The target is a carboxypeptidase regulatory-like domain protein from Calidithermus, possibly a single domain of it: MAGVLAACGGGGGASGGEIQGSVRAPAGGSAAGSRVIACFVEGNQCNAQSPNTRATVVGANGAYNLSLAAGQYVVLAIKDVDGSGSLTAGDYGGIYTEGGKVVAVSPPKAGVNIQMEVLTEDSGLRAQGLEGIPSR

The starting design is a 71-residue minibinder: QSFRFVFLRIRRVRVGKHNYRVFEIIFEQSDGDYTVLKYREREDGSGPRFFGIRKLSRSEREDLRFFLLNQ

In silico complex, binder last:
């Protein structure tokens, strides 16, 4: 099992660089206009306010690149399919995996390819509230 | 375009005999509501994985706002 946050360790302290890859839509869809977010990992979380967290929009052929500071990143892709401006079931989402497991990446790295899935209503999970956000 | 990435957290949960990692990915919508994407994968081998979406309940939204204010 690859430890996503701490166990990989490689390269992250040496220098930054570019990550490159492609985003694929589910069958019958388009990846164009998807947003790729490289979220800078700090412990067991990452947030949008980190100056190292970066995002870009995927090109017409599904390709993207991002220049990143040194560190570990969880890379995800998202697309508002109907253009409503809201993220809902039926839209697309994906996270970078290797061997079927989410792994953090350290720049430089090529082949950071993300297969998106159609997001479905989360009715199959027992939700007990937000994981990672304390209840009051 | 009217929604923004806010936060990702990784949690470990045990369901039956197996440990899972759950990635909770939170977006803020333009109307002030929040959406959470949940990705669950089995930690110790192959198994079902799940990638779903839902809105936060009113109480979850208030808990999140409180958490963000106290960072």

The binder lays a four-stranded sheet against the target. Its first strand pairs with the backbone of target Asn44, Cys46 and Ala48, and its fourth with that of Thr120 and Asp122. Between them lies a largely nonpolar target surface that includes Ile37, Leu76, Leu87, Ile95, Val102 and Leu119. Nothing here has been assayed: structures and effects on binding are all model predictions. Each variant is made from, and compared with, the best design so far, called the baseline.

The first variant has tryptophan in place of the binder's Phe5 and histidines in place of Arg9 and Phe23. It ranks far lower. The tryptophan reaches target Leu76 but leaves Asn47, and neighboring Val6 loses its backbone bond to target Ala48. His9 gives up arginine's bond to target Gly132, while His23 still meets target Val102. The larger ring may disturb the strand pairing, though the three mutations cannot be separated.

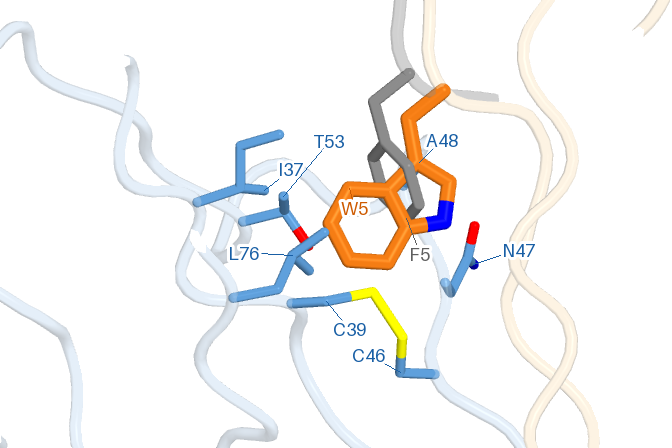
Tryptophan in place of binder Phe5 near target Ile37, Cys39 and Ala48, with the old side chain gray, the new one orange and target residues blue. Dashes in these pictures mark polar contacts in a single prediction; the text follows the consensus of the predictions, so the two can differ.

With tyrosine in place of Phe23 and asparagine in place of Asp63, the ranking is essentially unchanged. The second-strand tyrosine rests on target Val102 as phenylalanine did, and Asn63, in the binder's helix, only grazes the target's tail. The added hydroxyl seems easily accommodated.

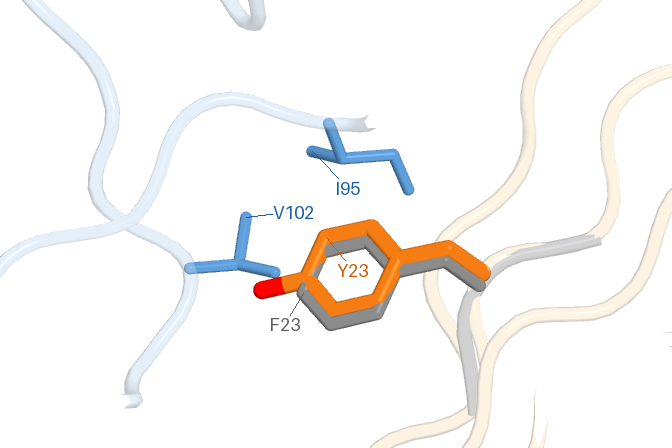
Tyrosine in place of binder Phe23, with target Ile95 and Val102.

Glutamine in place of Phe7, together with isoleucine in place of Phe50, ranks about level. Phe7 lies against target Gln45 and Asn47, and glutamine hydrogen-bonds to both, plausibly a fair exchange among amides. On the fourth strand, Ile50 gives up the contact with target Asp122 at no evident net cost.

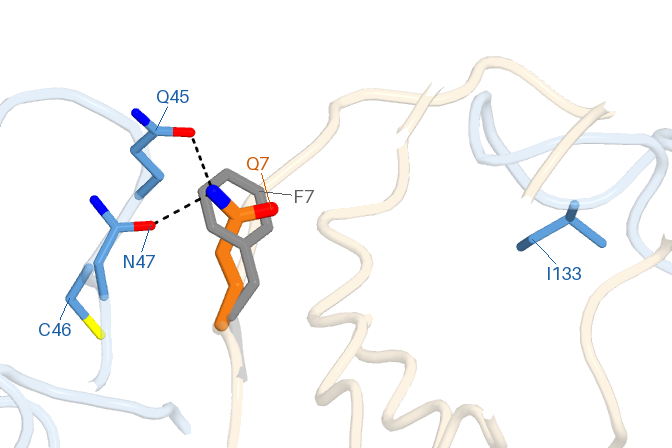
Glutamine in place of binder Phe7, with target Gln45 and Asn47.

Next come valine in place of Arg49 and tyrosine in place of Phe51, and the rank holds steady. Valine forfeits a salt bridge to target Glu117. Tyrosine keeps the ring over target Gly93 and Gly94 and bonds to the backbone of Ile95. These fourth-strand changes may offset each other, or neither may matter much.

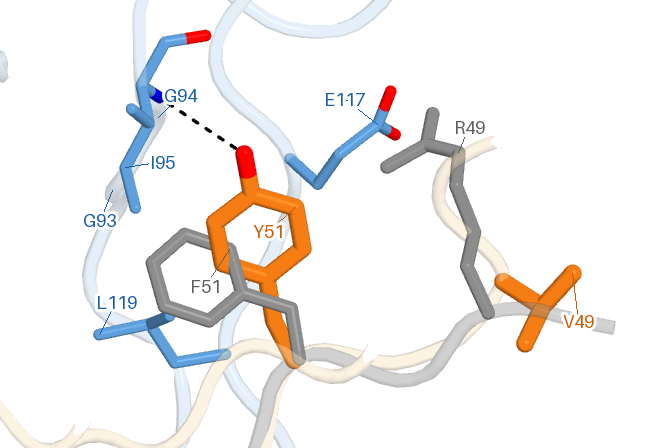
Valine in place of binder Arg49 and tyrosine in place of Phe51, with target Gly93, Gly94, Ile95 and Glu117.

A variant with leucine in place of Phe7 and arginine in place of Phe66 ranks higher and becomes the baseline. Leucine covers the same target residues, Gln45 and Asn47, with less bulk. Position 66, in the helix, has no lasting target contact before or after. The contacts do not explain the gain, and either mutation could be responsible.

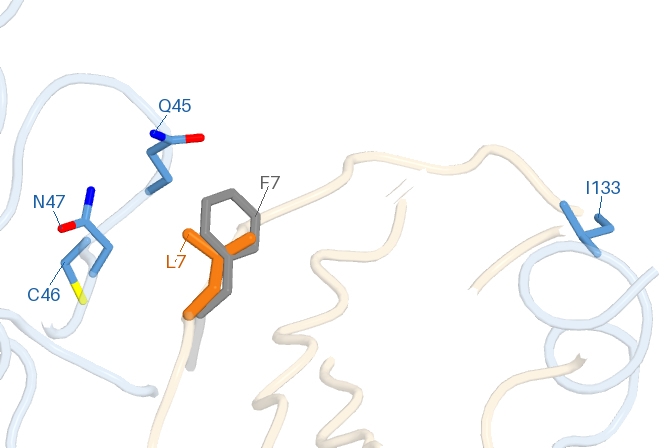
Leucine in place of binder Phe7, with target Gln45, Cys46 and Asn47.

Isoleucine in place of Val15, arginine in place of Lys38 and lysine in place of Tyr39 leave the ranking much as it was. On the third strand, Arg38 forms a salt bridge with target Asp122, and Lys39 forms one with Glu117 while still lying on Ile95 and Val102. Ile15 loses touch with target Leu130. Exposed salt bridges compete with water, which may be why these bring no net gain.

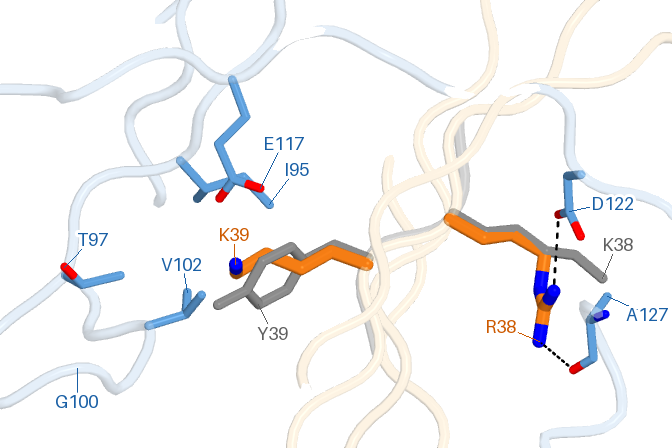
Arginine in place of binder Lys38 and lysine in place of Tyr39, with target Ile95, Val102, Glu117 and Asp122.

With tryptophan in place of Leu8 and glutamine in place of Arg40, the design ranks far lower. Leu8 both pairs with the backbone of target Cys46 and nestles against Cys46 and Val74, whereas tryptophan holds no stable contact. The nearby Leu7 and Ile10 lose contacts too, and position 40 trades target Leu130 for Leu125. The likeliest reading is that the indole is too large for leucine's niche.

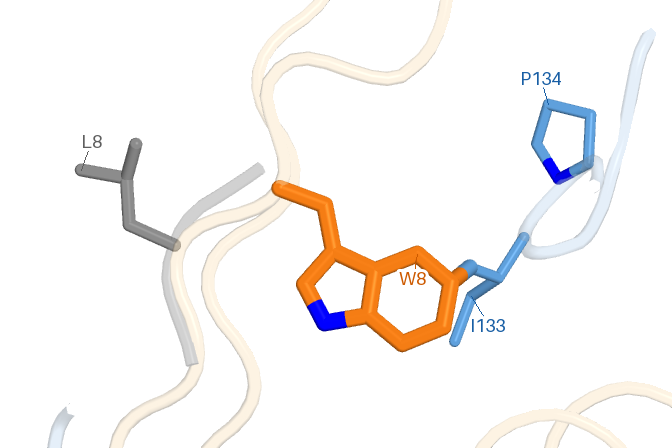
Tryptophan in place of binder Leu8, with the old binder laid onto the new pose and target Ile133 and Pro134 drawn.

Methionine in place of Tyr39, phenylalanine in place of Ile53 and isoleucine in place of Leu68 together rank alongside the baseline. Met39 keeps target Val102 but loses Ile95, and Ile68 merely brushes target Gln49. Phe53 preserves the backbone bonds to target Thr120 and Asp122 and spreads onto Glu121, so this end of the fourth strand appears to have room to spare.

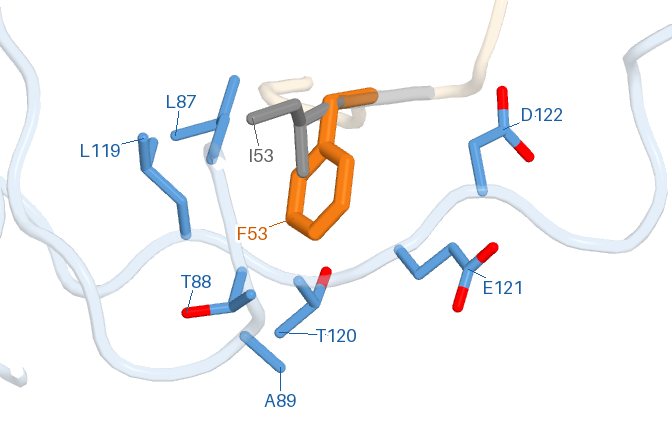
Phenylalanine in place of binder Ile53, with target Leu87, Thr88, Ala89 and Leu119 through Asp122.

The rank scarcely moves with leucine in place of Phe23, aspartate in place of Glu43 and asparagine in place of Arg54. Leucine still meets target Val102, suggesting that no ring is required there. Asp43 keeps a bond to target Lys101 that comes from its own backbone, and Asn54 sheds only a glancing contact with target Asp122.

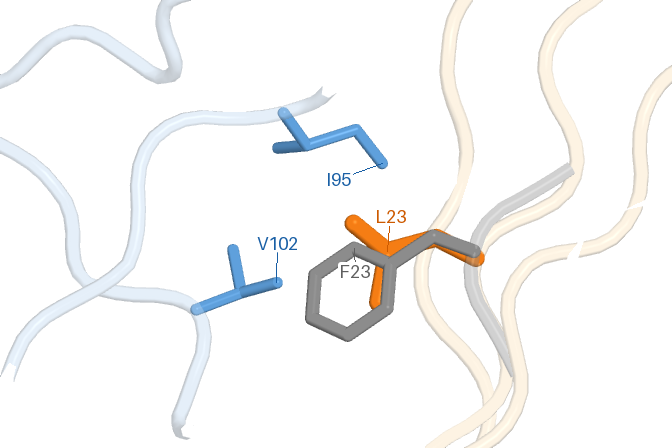
Leucine in place of binder Phe23, with target Ile95 and Val102.

Aspartate in place of Leu8, histidine in place of Phe27 and leucine in place of Phe67 give a variant that ranks far lower. No reliable bound arrangement is predicted. In the baseline, Leu8 sits on target Cys46 and Val74, Phe27 covers target Ile37, Ile78 and Leu87, and Phe67 hardly reaches the target. Burying charged or polar groups on these two nonpolar patches is probably costly, though neither mutation is tested alone.

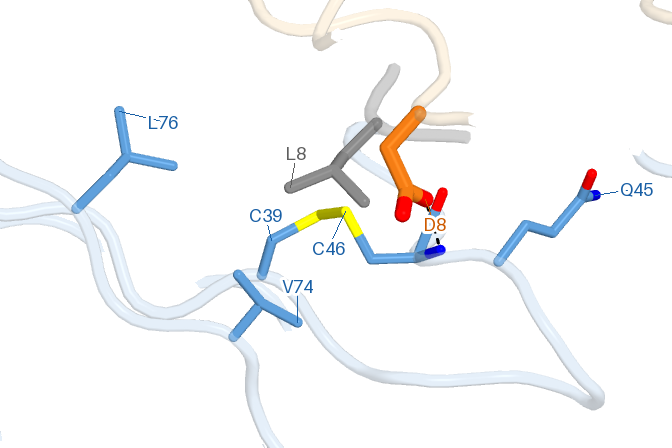
Aspartate in place of binder Leu8, with target Cys39, Cys46, Val74 and Leu76.

Glutamate in place of Phe51, combined with leucine in place of Phe67, ranks about the same. The binder shifts, and Glu51 leaves target Gly93, Gly94 and Leu119, only skimming Asp122 and Arg126. The ring at 51 thus looks dispensable. Leu67 grazes target Gln45 as before, making it an unlikely cause of the previous variant's fall.

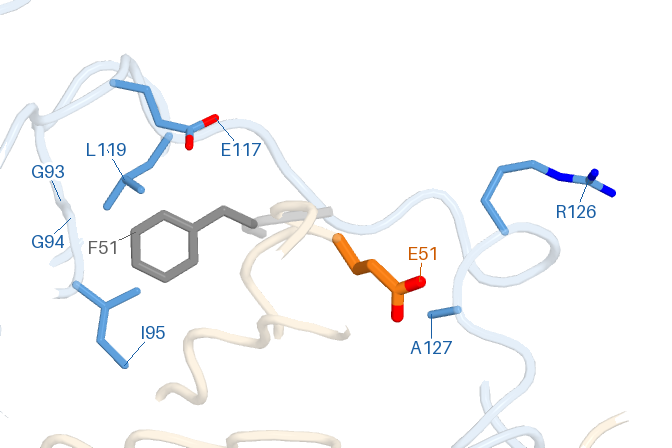
Glutamate in place of binder Phe51, with target Gly93, Gly94, Leu119 and Arg126.

With tyrosine in place of Leu37 and phenylalanine in place of Leu68, the variant ranks lower. The third-strand tyrosine keeps target Leu119 and bonds to the backbone of Gly93, but it leaves Leu87, and the binder's Phe51 comes off both target glycines. The two rings may compete for space. Phe68 newly rests on target Gln49, so its part remains uncertain.

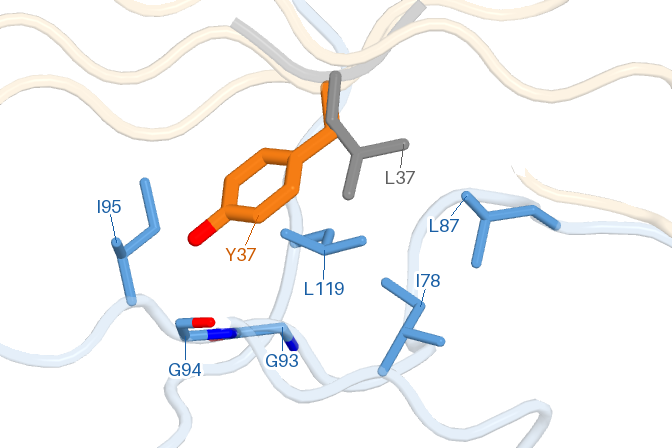
Tyrosine in place of binder Leu37, with target Leu87, Gly93, Gly94 and Leu119.

Tyrosine in place of Phe23, methionine in place of Phe51 and threonine in place of Ser57 produce a design that ranks higher, and all three carry forward. The binder resettles: Met51 vacates target Gly93 and Gly94, and the binder's Tyr39 now hydrogen-bonds to their backbone. Tyr23 touches target Ile95 as well as Val102, while Thr57, in a loop, stays clear. Removing the ring may make room for Tyr39. Yet neither Tyr23 nor loss of that ring raised the rank in earlier variants, so the credit belongs to the combination.

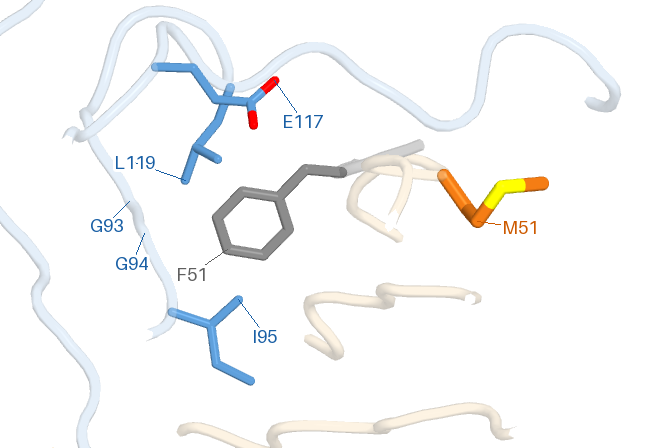
Methionine in place of binder Phe51, with target Gly93, Gly94, Ile95 and Leu119.

A variant carrying aspartates in place of Phe5 and Gly47 ranks far lower. The prediction yields no dependable complex. Phe5 had covered target Ile37, Cys39 and Ala48, a poor setting for a carboxylate. Gly47 had bonded to the backbone of target Gly100 from a loop that may need glycine's flexibility. Either loss could account for the result.

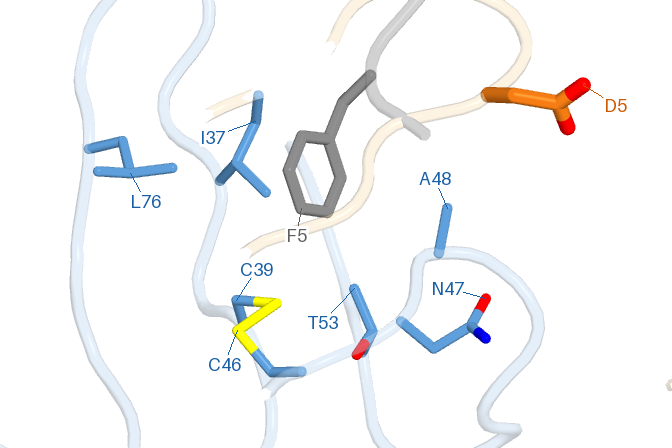
Aspartate in place of binder Phe5, with the variant laid onto the earlier design's pose beside target Ile37, Cys39 and Ala48.

Arginine in place of Lys38 and lysine in place of Tyr39 return, now with tyrosine in place of Phe67, and the design ranks lower. Arg38 again pairs with target Asp122, and Tyr67 bonds to target Gln45. But the binder shifts, and Lys39 makes neither tyrosine's bonds to the target glycines nor its own earlier salt bridge. The same pair was tolerated before Tyr39 had those bonds, suggesting that the position has become more demanding, although Tyr67 may contribute.

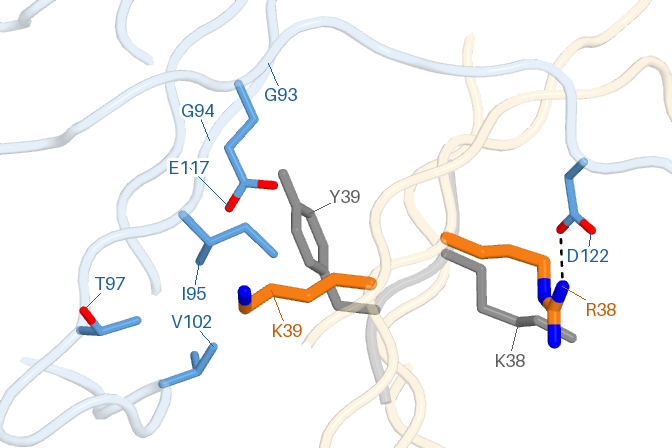
Arginine in place of binder Lys38 and lysine in place of Tyr39, with target Gly93, Gly94, Ile95 and Asp122.

Aspartate in place of Leu7 and phenylalanine in place of Tyr39 rank far lower. Asp7 leaves target Gln45 and Asn47, the pose changes, and the first strand loses its backbone pairing with target Asn44, Cys46 and Ala48. Phe39 still lies on target Gly94 and Ile95 but has no hydroxyl to bond with. Since neutral glutamine was tolerated at 7, the charge may be the trouble there, compounded perhaps by the missing hydroxyl.

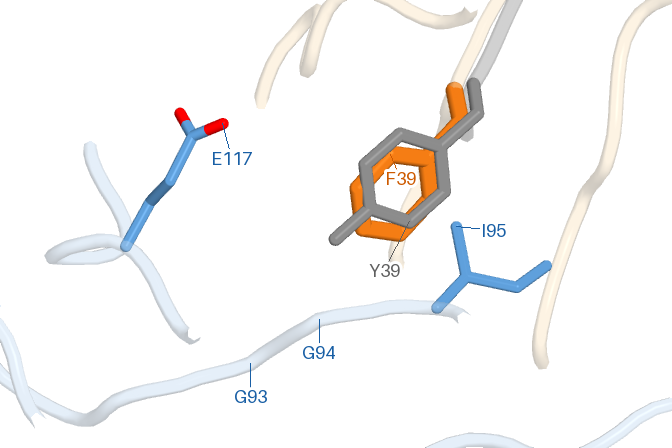
Phenylalanine in place of binder Tyr39, with target Gly93, Gly94 and Ile95.

With isoleucine in place of Phe3 and leucine in place of Phe50, the ranking stays about even. Ile3, near the binder's amino terminus, loses target Ile78 but keeps Asp80, Ser86 and Leu87. Leu50 loses target Thr120 but keeps Glu117 and Leu119. Smaller nonpolar side chains seem sufficient at both places.

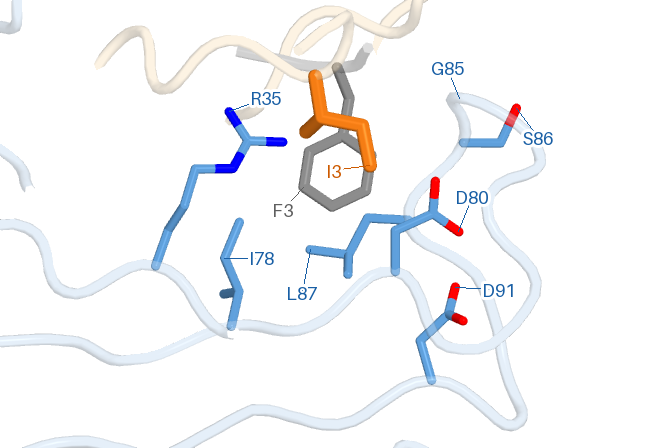
Isoleucine in place of binder Phe3, with target Ile78, Asp80, Ser86 and Leu87.

The best design overall carries Leu7, Tyr23, Met51, Thr57 and Arg66. It ranks higher than the start, and its interface is predicted with confidence: QSFRFVLLRIRRVRVGKHNYRVYEIIFEQSDGDYTVLKYREREDGSGPRFMGIRKLTRSEREDLRRFLLNQ

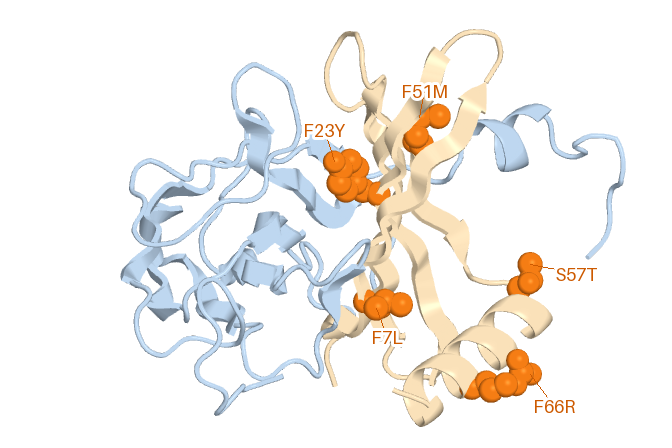
The final complex, with the target pale blue, the binder pale orange and side chains that differ from the start as orange spheres.

The predictions favor a binder whose first strand stays paired with target Asn44, Cys46 and Ala48. That strand does best with phenylalanine at 5 over target Ile37 and Cys39, an uncharged residue at 7, and leucine at 8 against target Cys46 and Val74. Across the sheet, they favor keeping Phe27 and Leu37 on the nonpolar surface around target Leu87 and Leu119, and Gly47 in its loop. With methionine at 51, they favor tyrosine at 39, bonded to the backbone of target Gly93 and Gly94. Binder positions 3, 23, 50 and 53 accept nonpolar side chains of varied size, with 53 maintaining the backbone pairing to target Thr120 and Asp122.

The mutations to avoid, with the caution that each was tested alongside others, are tryptophan at 5 or 8, aspartate at 5, 7 or 8, histidine at 27 and tyrosine at 37. Added salt bridges bring no predicted advantage here, and close nonpolar fit with intact backbone pairing appears to matter more.